# Shaping a nanobody against a tapeworm thioredoxin

The surface covered by this nanobody (VHH) lay around the active-site loop of a thioredoxin from Diphyllobothriidae. It combined an exposed tryptophan, an acidic stretch running into a short helix, and a neighboring loop with backbone available for hydrogen bonding.

Target sequence: MVVLKIASSEEFKEKIATGPSIVDFYATWCGPCKMLAPKLEKLAEDTKNVVFLKVDVDECEDLAQTYEVTAMPTIIGFKDGTYVNRVVGANEDQIKELLKKLTE

Starting nanobody: QVKLEESGGGLVQAGRSLRLSCAASEHLFRRAALGWFRQAPGKERESVAVIMASRSITSYADSVKGRFTISRDNAKKTLYLQMNSLKPEDTAVYYCAAYDKETGEWDSWGQGTQVTVSS

Backbone model:
Amino acid sequence: MVVLKIASSEEFKEKIATGPSIVDFYATWCGPCKMLAPKLEKLAEDTKNVVFLKVDVDECEDLAQTYEVTAMPTIIGFKDGTYVNRVVGANEDQIKELLKKLTE
Amino acid sequence: QVKLEESGGGLVQAGRSLRLSCAASEHLFRRAALGWFRQAPGKERESVAVIMASRSITSYADSVKGRFTISRDNAKKTLYLQMNSLKPEDTAVYYCAAYDKETGEWDSWGQGTQVTVSS
């Protein structure tokens, strides 16, 4: 699997609706986001049954507002469209813990 | 006319605070993001704090989290860096910069302001 870029709120809603998903809220100006990105691609390759998504906060400001993203990066887990938890910052270990929670 | 101009640097004791200011031209202040960078002697320039122009979404270097706060004043077109609990390791030239989303680069820089933190 690869990390899919979301272009709209409608696409976002559709992609998180069923099963577990993890969403990387990022920006191109964000250094830690750039460092995290290849690690998330690797996790997506290695993880079955979780949808990996990314949202550029400059392109989708409404989504950043809806989920109260105030620091970059912010990684949010969903299950069947329902918020599960978030990780603020480029913390790979905490992201792996979130993935375990999503697949439990 | 000066496009980005830092001020507020100086010599300060460890544990104390300092506030940096960056006056920006209208066009640069409206860029997608503004940020503070620093360069210590013999080291490469590093990102310290960045703020998104359209809302208060921020990113900080791990070394300054909890101690430094970036903010902006839209009326004055001024970017700030509040630096608390300063350490000798914070000694550097501090630069204000603006991000160009089209090129993907930080392409506009101030002259820099020296911050020196003594024991």

All structures and changes in binding described here were predicted by computation, and none was checked by measurement. Residues are numbered sequentially along each chain, without an antibody numbering scheme. Each step mutated the best design so far, the incumbent, and was judged against it.

## The helix and the active-site loop

Step 1 was R55S in the binder's CDR2. The arginine had lain against target E61 and Q65, forming a salt bridge with E61 and a hydrogen bond to its backbone. The variant was predicted to bind worse. Serine made no lasting contact, probably being too short to reach the helix, and new contacts between binder S59 and target M72 did not make up the loss.

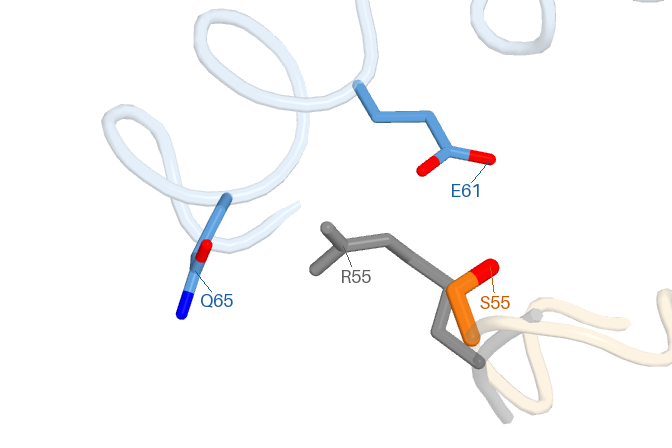
R55S beside target E61 and Q65, with the old side chain gray, the new one orange and target residues blue. Each close-up shows one of several predicted models, with close polar atoms joined by dashes; the text follows the consensus of the predictions, so the two can differ.

Step 2 introduced Y99K in CDR3, where the tyrosine had rested on target T28 and W29 and hydrogen-bonded to the side chain and backbone of T28. The calculation strongly disfavored it, and the complex could not be modelled reliably. A flexible, charged lysine was presumably a poor substitute for a flat ring beside the tryptophan.

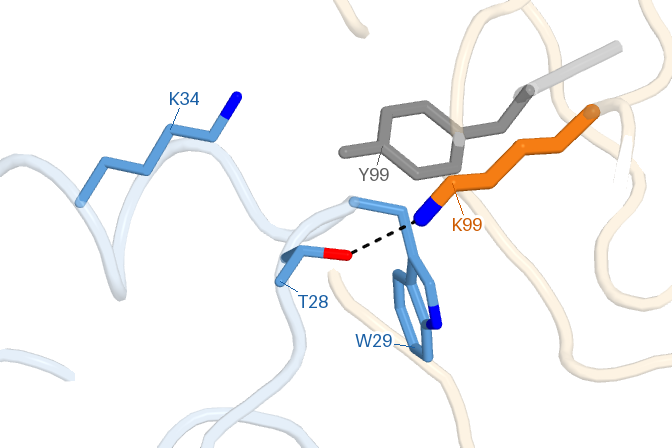
Y99K with target T28, W29 and K34.

In step 3, G104E placed a side chain at a CDR3 position that had made no stable contact. Predicted binding improved, and this design became the incumbent. The glutamate reached target T28, while binder R55 lost its hydrogen bond to the backbone of target E61. The gain may have come from covering more of the active-site loop.

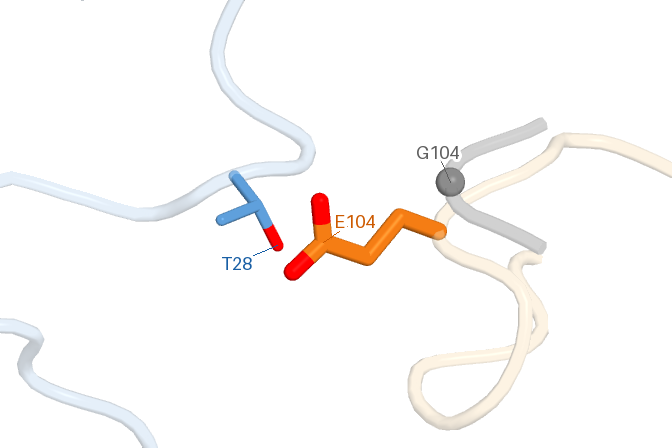
G104E next to target T28.

Step 4 combined S54Y, T58S and Y99H. Binder S54 had hydrogen-bonded to target E61, binder T58 had paired its backbone with target T70 and M72, and Y99 had covered target T28 and W29. This variant was predicted to bind far worse. No dependable arrangement of the chains emerged, and the damage could not be assigned to any one mutation.

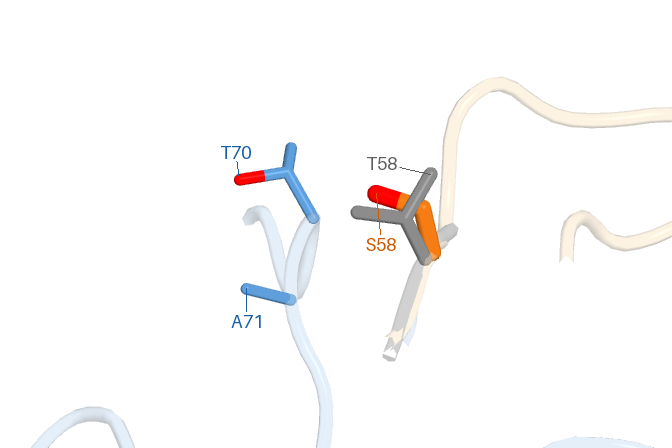
T58S, one of the step's three mutations, with target T70 and A71.

## The acidic patch and its neighbors

Step 5 tested M52K. The binder's methionine had lain among target W29, V57, D58 and E61, between nonpolar and acidic surfaces. The calculation showed no clear preference, so methionine stayed. Lysine still touched W29 and E61 and formed salt bridges with D58 and E61, but lost target V57. The new charge pairs may have just repaid that loss and the cost of removing water from charged groups.

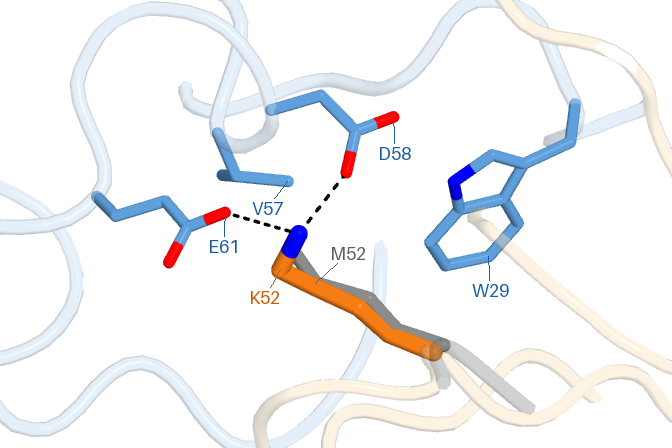
M52K among target W29, V57, D58 and E61.

Step 6 made R55L. In the incumbent, the binder's arginine touched target Q65 and hydrogen-bonded to it. The leucine variant was favored by the calculation and took over, carrying E104 with it. Leucine lay against both E61 and Q65 of the target. Even polar residues have nonpolar carbon stems, and leucine probably covered these with less flexibility to lose than arginine and more reach than serine.

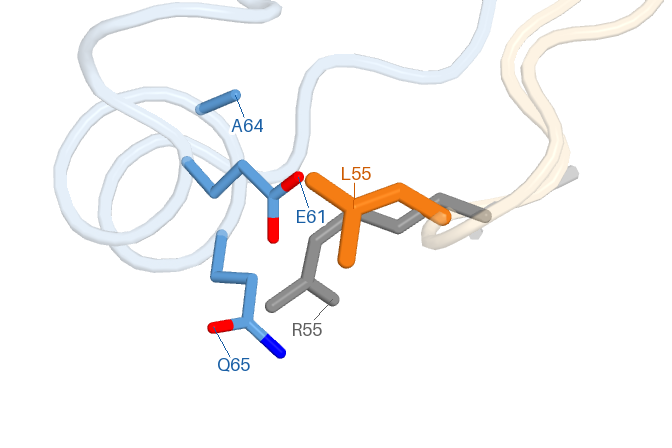
R55L against target E61, A64 and Q65.

Step 7, Y99F, removed the hydroxyl from the binder's ring on target T28 and W29, the group available for hydrogen bonding to T28. Predicted binding was essentially unchanged, and the incumbent kept its tyrosine. Phenylalanine touched both target residues without the hydrogen bonds, suggesting that the ring supplied most of this position's value.

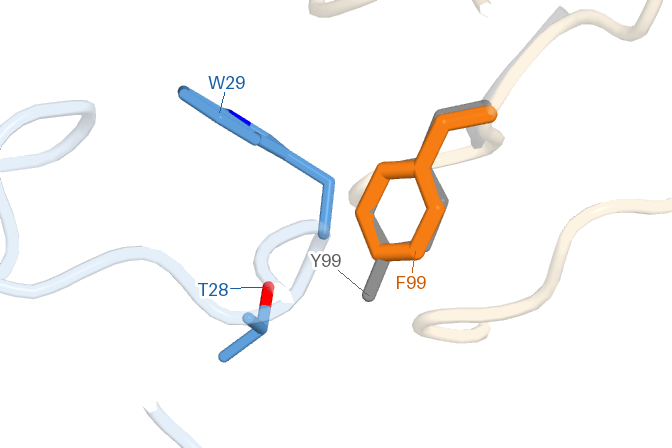
Y99F over target T28 and W29.

Step 8 was L55Y, replacing the binder's leucine on target E61 and Q65. The calculation disfavored it by a wide margin. Tyrosine kept both contacts and added a hydrogen bond to Q65, so the contacts did not explain the result. A large, rigid ring may have fitted the helix surface less comfortably than leucine.

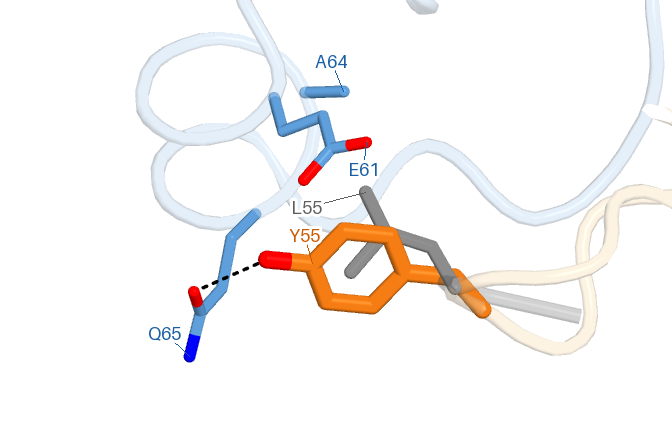
L55Y with target E61, A64 and Q65.

## The groove beside the tryptophan

In step 9, S59K lengthened a binder residue that had touched target C30, an active-site cysteine. The variant was predicted to bind worse. Lysine contacted target P32 and M72 instead, which may have left its charge in nonpolar surroundings with no acidic partner.

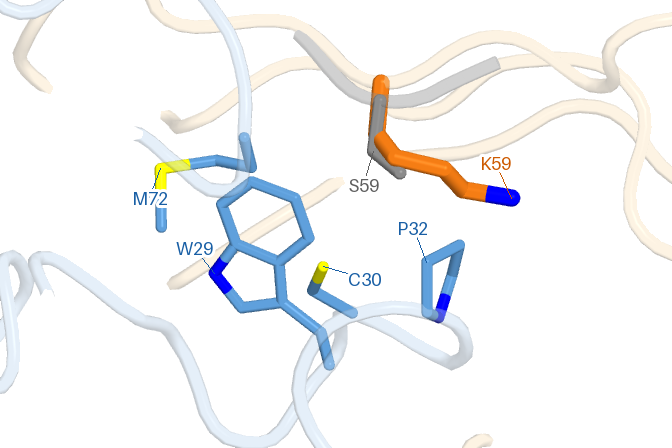
S59K near target W29, C30, P32 and M72.

Step 10 brought together V50Y, M52V and S56K in the binder. V50 had touched target W29, M52 had spanned target W29, V57, D58 and E61, and S56 had only grazed target T70. Predicted binding fell sharply, and the model gave no trustworthy complex. Crowding of W29 by tyrosine or the shorter reach of valine could have contributed, but neither was tested alone.

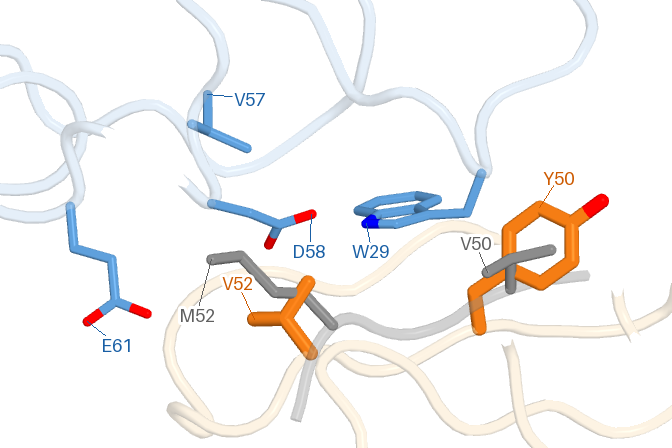
M52V and V50Y with target W29, V57, D58 and E61.

Step 11 introduced I57Y. The binder's isoleucine had nestled in a largely nonpolar groove formed by target V57, V69, T70, A71 and M72. This mutation was heavily disfavored by the calculation. The binder no longer had a well-defined placement, probably because a groove suited to a compact, branched side chain could not hold a tyrosine ring.

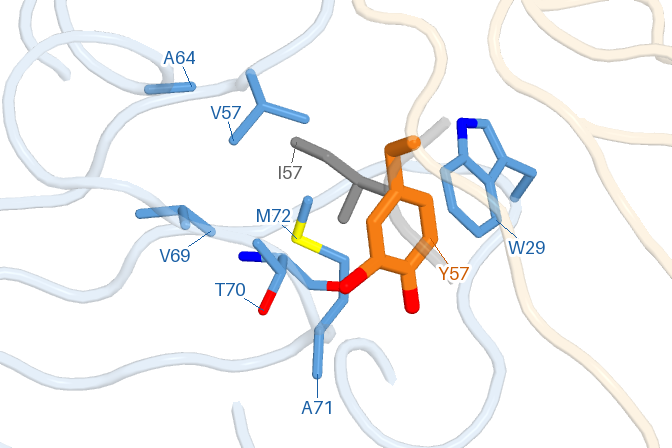
I57Y amid target W29, V57, A64, V69, T70, A71 and M72.

Step 12 changed the next binder residue with T58F, at the site of the backbone hydrogen bonds to target T70 and M72. The design was predicted to bind less well. Those bonds survived, but binder I57 lost contact with target A71. The bulkier side chain may have shifted its neighbor in the groove.

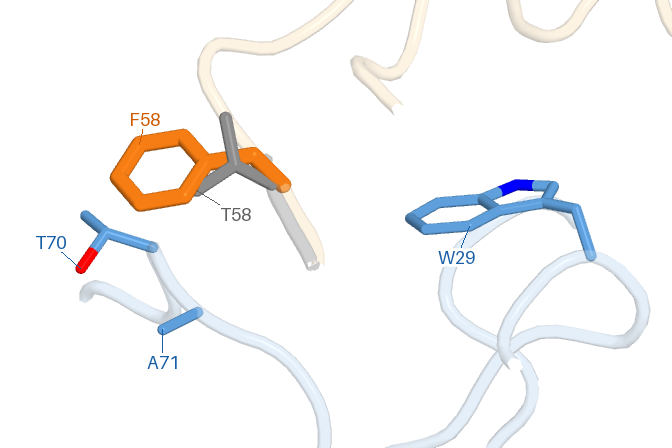
T58F with target W29, T70 and A71.

## Across the CDR2 and CDR3 contacts

Step 13, S54V, replaced the binder hydroxyl that hydrogen-bonded to target E61. The calculation rated the two designs about equally, and serine was retained. Valine leaned against E61 without a hydrogen bond, suggesting that the bond was replaceable.

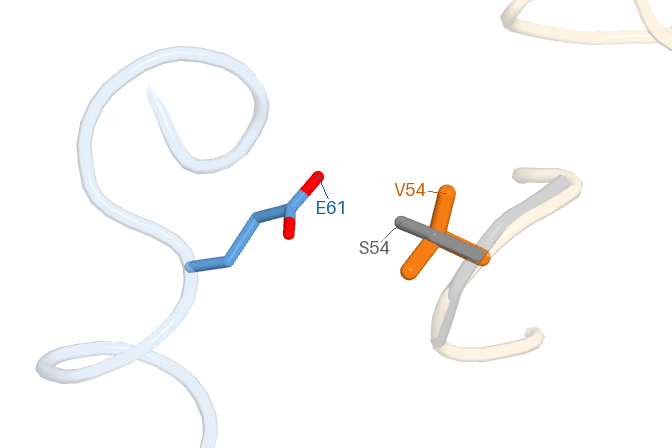
S54V beside target E61.

Step 14 applied S56R, I57Q and Y99G. These altered the binder's glancing contact with target T70, its isoleucine in the groove and its ring on target T28 and W29. Far worse binding was predicted, and the docking was uncertain. A polar amide in the groove and the loss of the ring were both plausible causes, though their effects could not be separated.

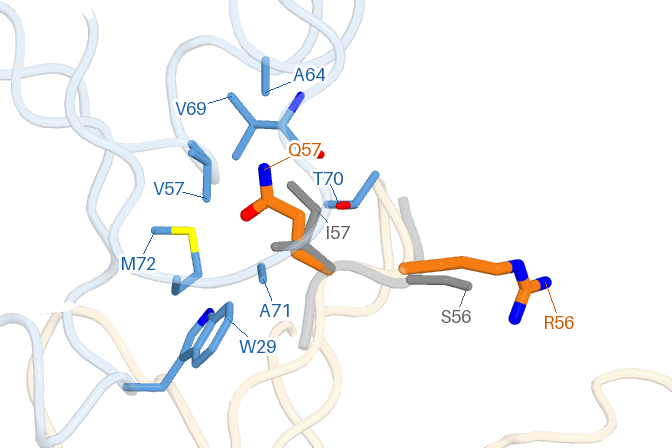
I57Q and S56R laid onto the incumbent's pose, with target W29, V57, A64, V69, T70, A71 and M72.

Step 15 substituted Y99L for the binder's tyrosine on target T28 and W29. The calculation came out strongly against it. Leucine touched only W29, and binder K101 lost a hydrogen bond to T28 and a salt bridge with target D56. New hydrogen bonds from binder S59 to the backbone of target M72 and from binder E104 to T28 did not compensate. Since phenylalanine had been tolerated, the site seemed to need a broad aromatic face as well as hydrophobicity.

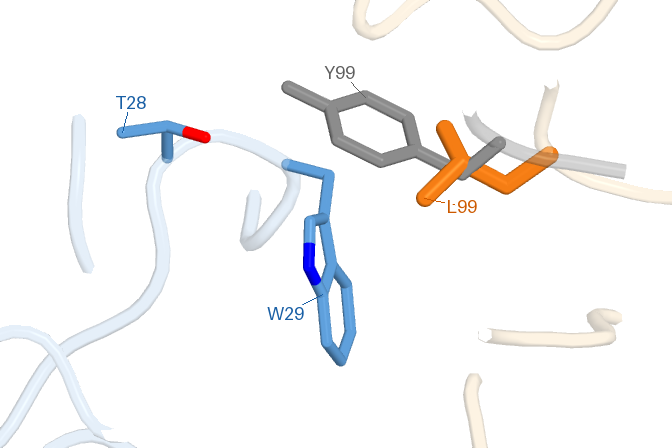
Y99L with target T28 and W29.

Step 16 tried S54N at the binder's hydrogen bond to target E61. Predicted binding hardly moved, and the incumbent stood. Asparagine kept the bond and also rested against E61. The similar results for serine, valine and asparagine suggested a position tolerant of modest side chains.

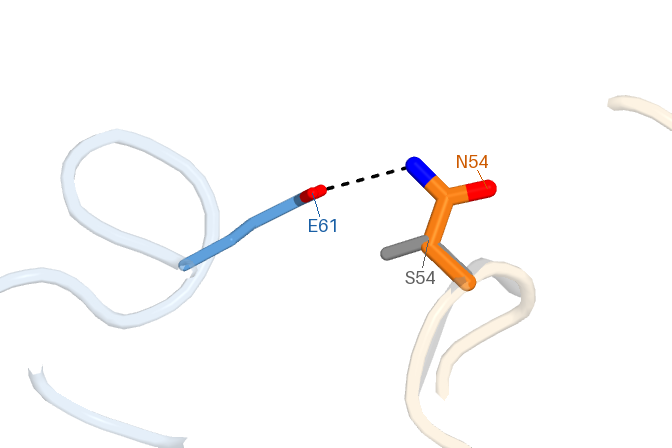
S54N beside target E61.

Step 17 joined I57T, S59V and Y99Q, changing the binder's contacts with the groove, with target C30, and with target T28 and W29, respectively. The combination was predicted to bind much worse and yielded no credible binding geometry. Smaller, more polar residues at binder positions 57 and 99 may have weakened both nonpolar contacts, but no mutation was isolated.

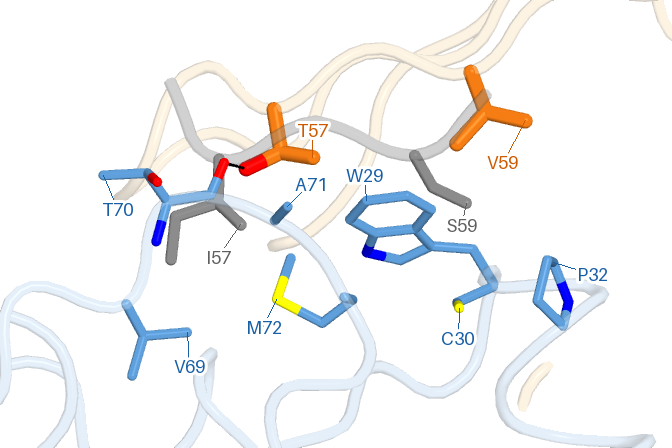
I57T and S59V with target W29, C30, P32, V69, T70, A71 and M72.

Step 18 comprised M52L, I57E and E104M. Binder M52 had reached from target W29 to the acidic patch, I57 had filled the groove, and E104 had touched target T28. The calculation strongly disfavored the set and could not place the binder with any certainty. Burying a carboxylate in the groove was a likely liability, although the other mutations may have shared the blame.

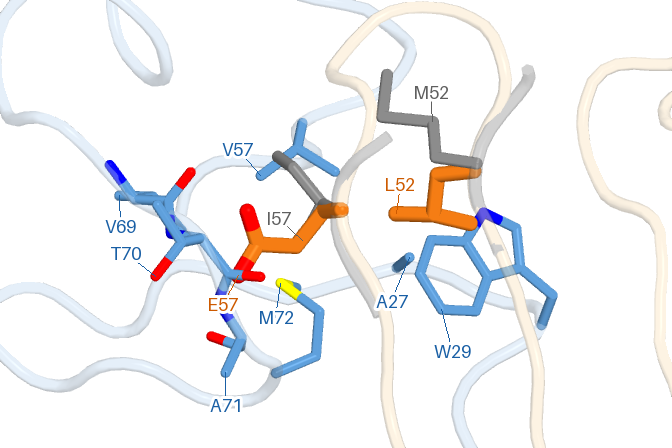
I57E and M52L laid onto the incumbent's pose, with target A27, W29, V57, V69, T70, A71 and M72.

Step 19 combined A32V, S56G and Y99F. Binder A32, in CDR1, had brushed target D58, binder S56 had brushed target T70, and Y99 had covered target T28 and W29. The variant was predicted to bind better and became the incumbent. Valine lightly touched W29 as well as D58, glycine stayed marginally in contact with T70, and phenylalanine kept the ring contacts. Y99F alone had been neutral, so the gain presumably involved one or both of the other mutations, though these small contact changes did not reveal how.

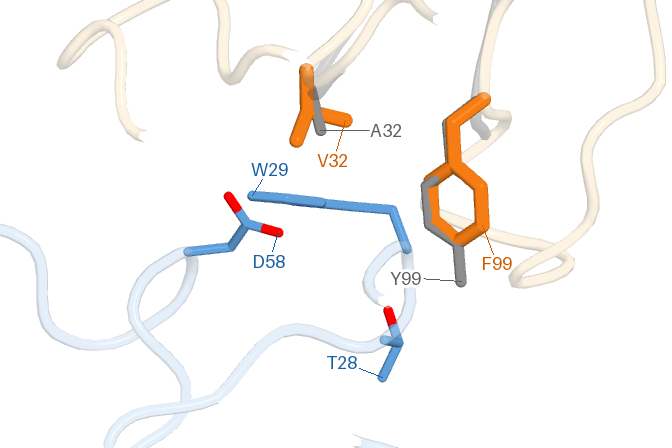
Y99F and A32V with target T28, W29 and D58.

## What the target wants from a binder

The best design came from step 19 and carried A32V, R55L, S56G, Y99F and G104E. It was predicted to bind far better than the starting nanobody, with a confidently modelled interface.

Final nanobody: QVKLEESGGGLVQAGRSLRLSCAASEHLFRRVALGWFRQAPGKERESVAVIMASLGITSYADSVKGRFTISRDNAKKTLYLQMNSLKPEDTAVYYCAAFDKETEEWDSWGQGTQVTVSS

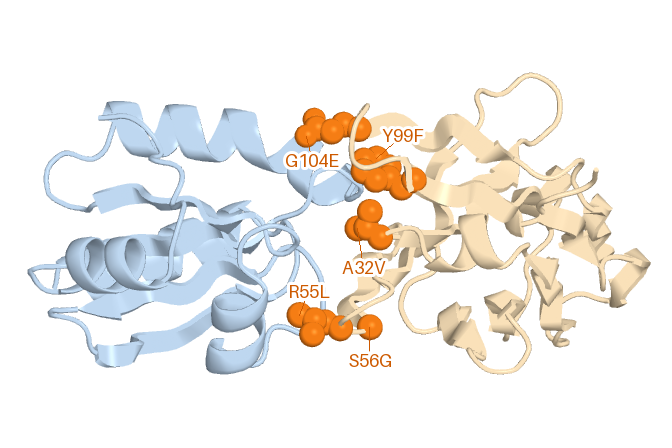
The final complex, with the target pale blue, the binder pale orange and the side chains that differ from the start shown as orange spheres.

The predictions favored a binder that surrounded target W29, here with A33, V50, M52, F99 and W106. Binder position 99 needed an aromatic ring, either phenylalanine or tyrosine, across target T28 and W29, and glutamate at binder 104 usefully extended the contact with T28. In CDR2, the favored arrangement was a compact, hydrophobic I57 in the groove formed by target V57 and V69 through M72, with binder T58 pairing backbone to backbone alongside. Against the target's helix, leucine was the best residue tried at binder 55, while position 54 accepted serine, valine or asparagine and position 52 accepted methionine or lysine.

The calculations argued against large rings at binder positions 55, 57 and 58, serine at 55, lysine at 59, and lysine or leucine at 99. Polar replacements at binder 57 were also suspect, though tested only in combinations. Overall, the predictions favored nonpolar side chains of fitting size and shape, and extra salt bridges or hydrogen bonds did not reliably help.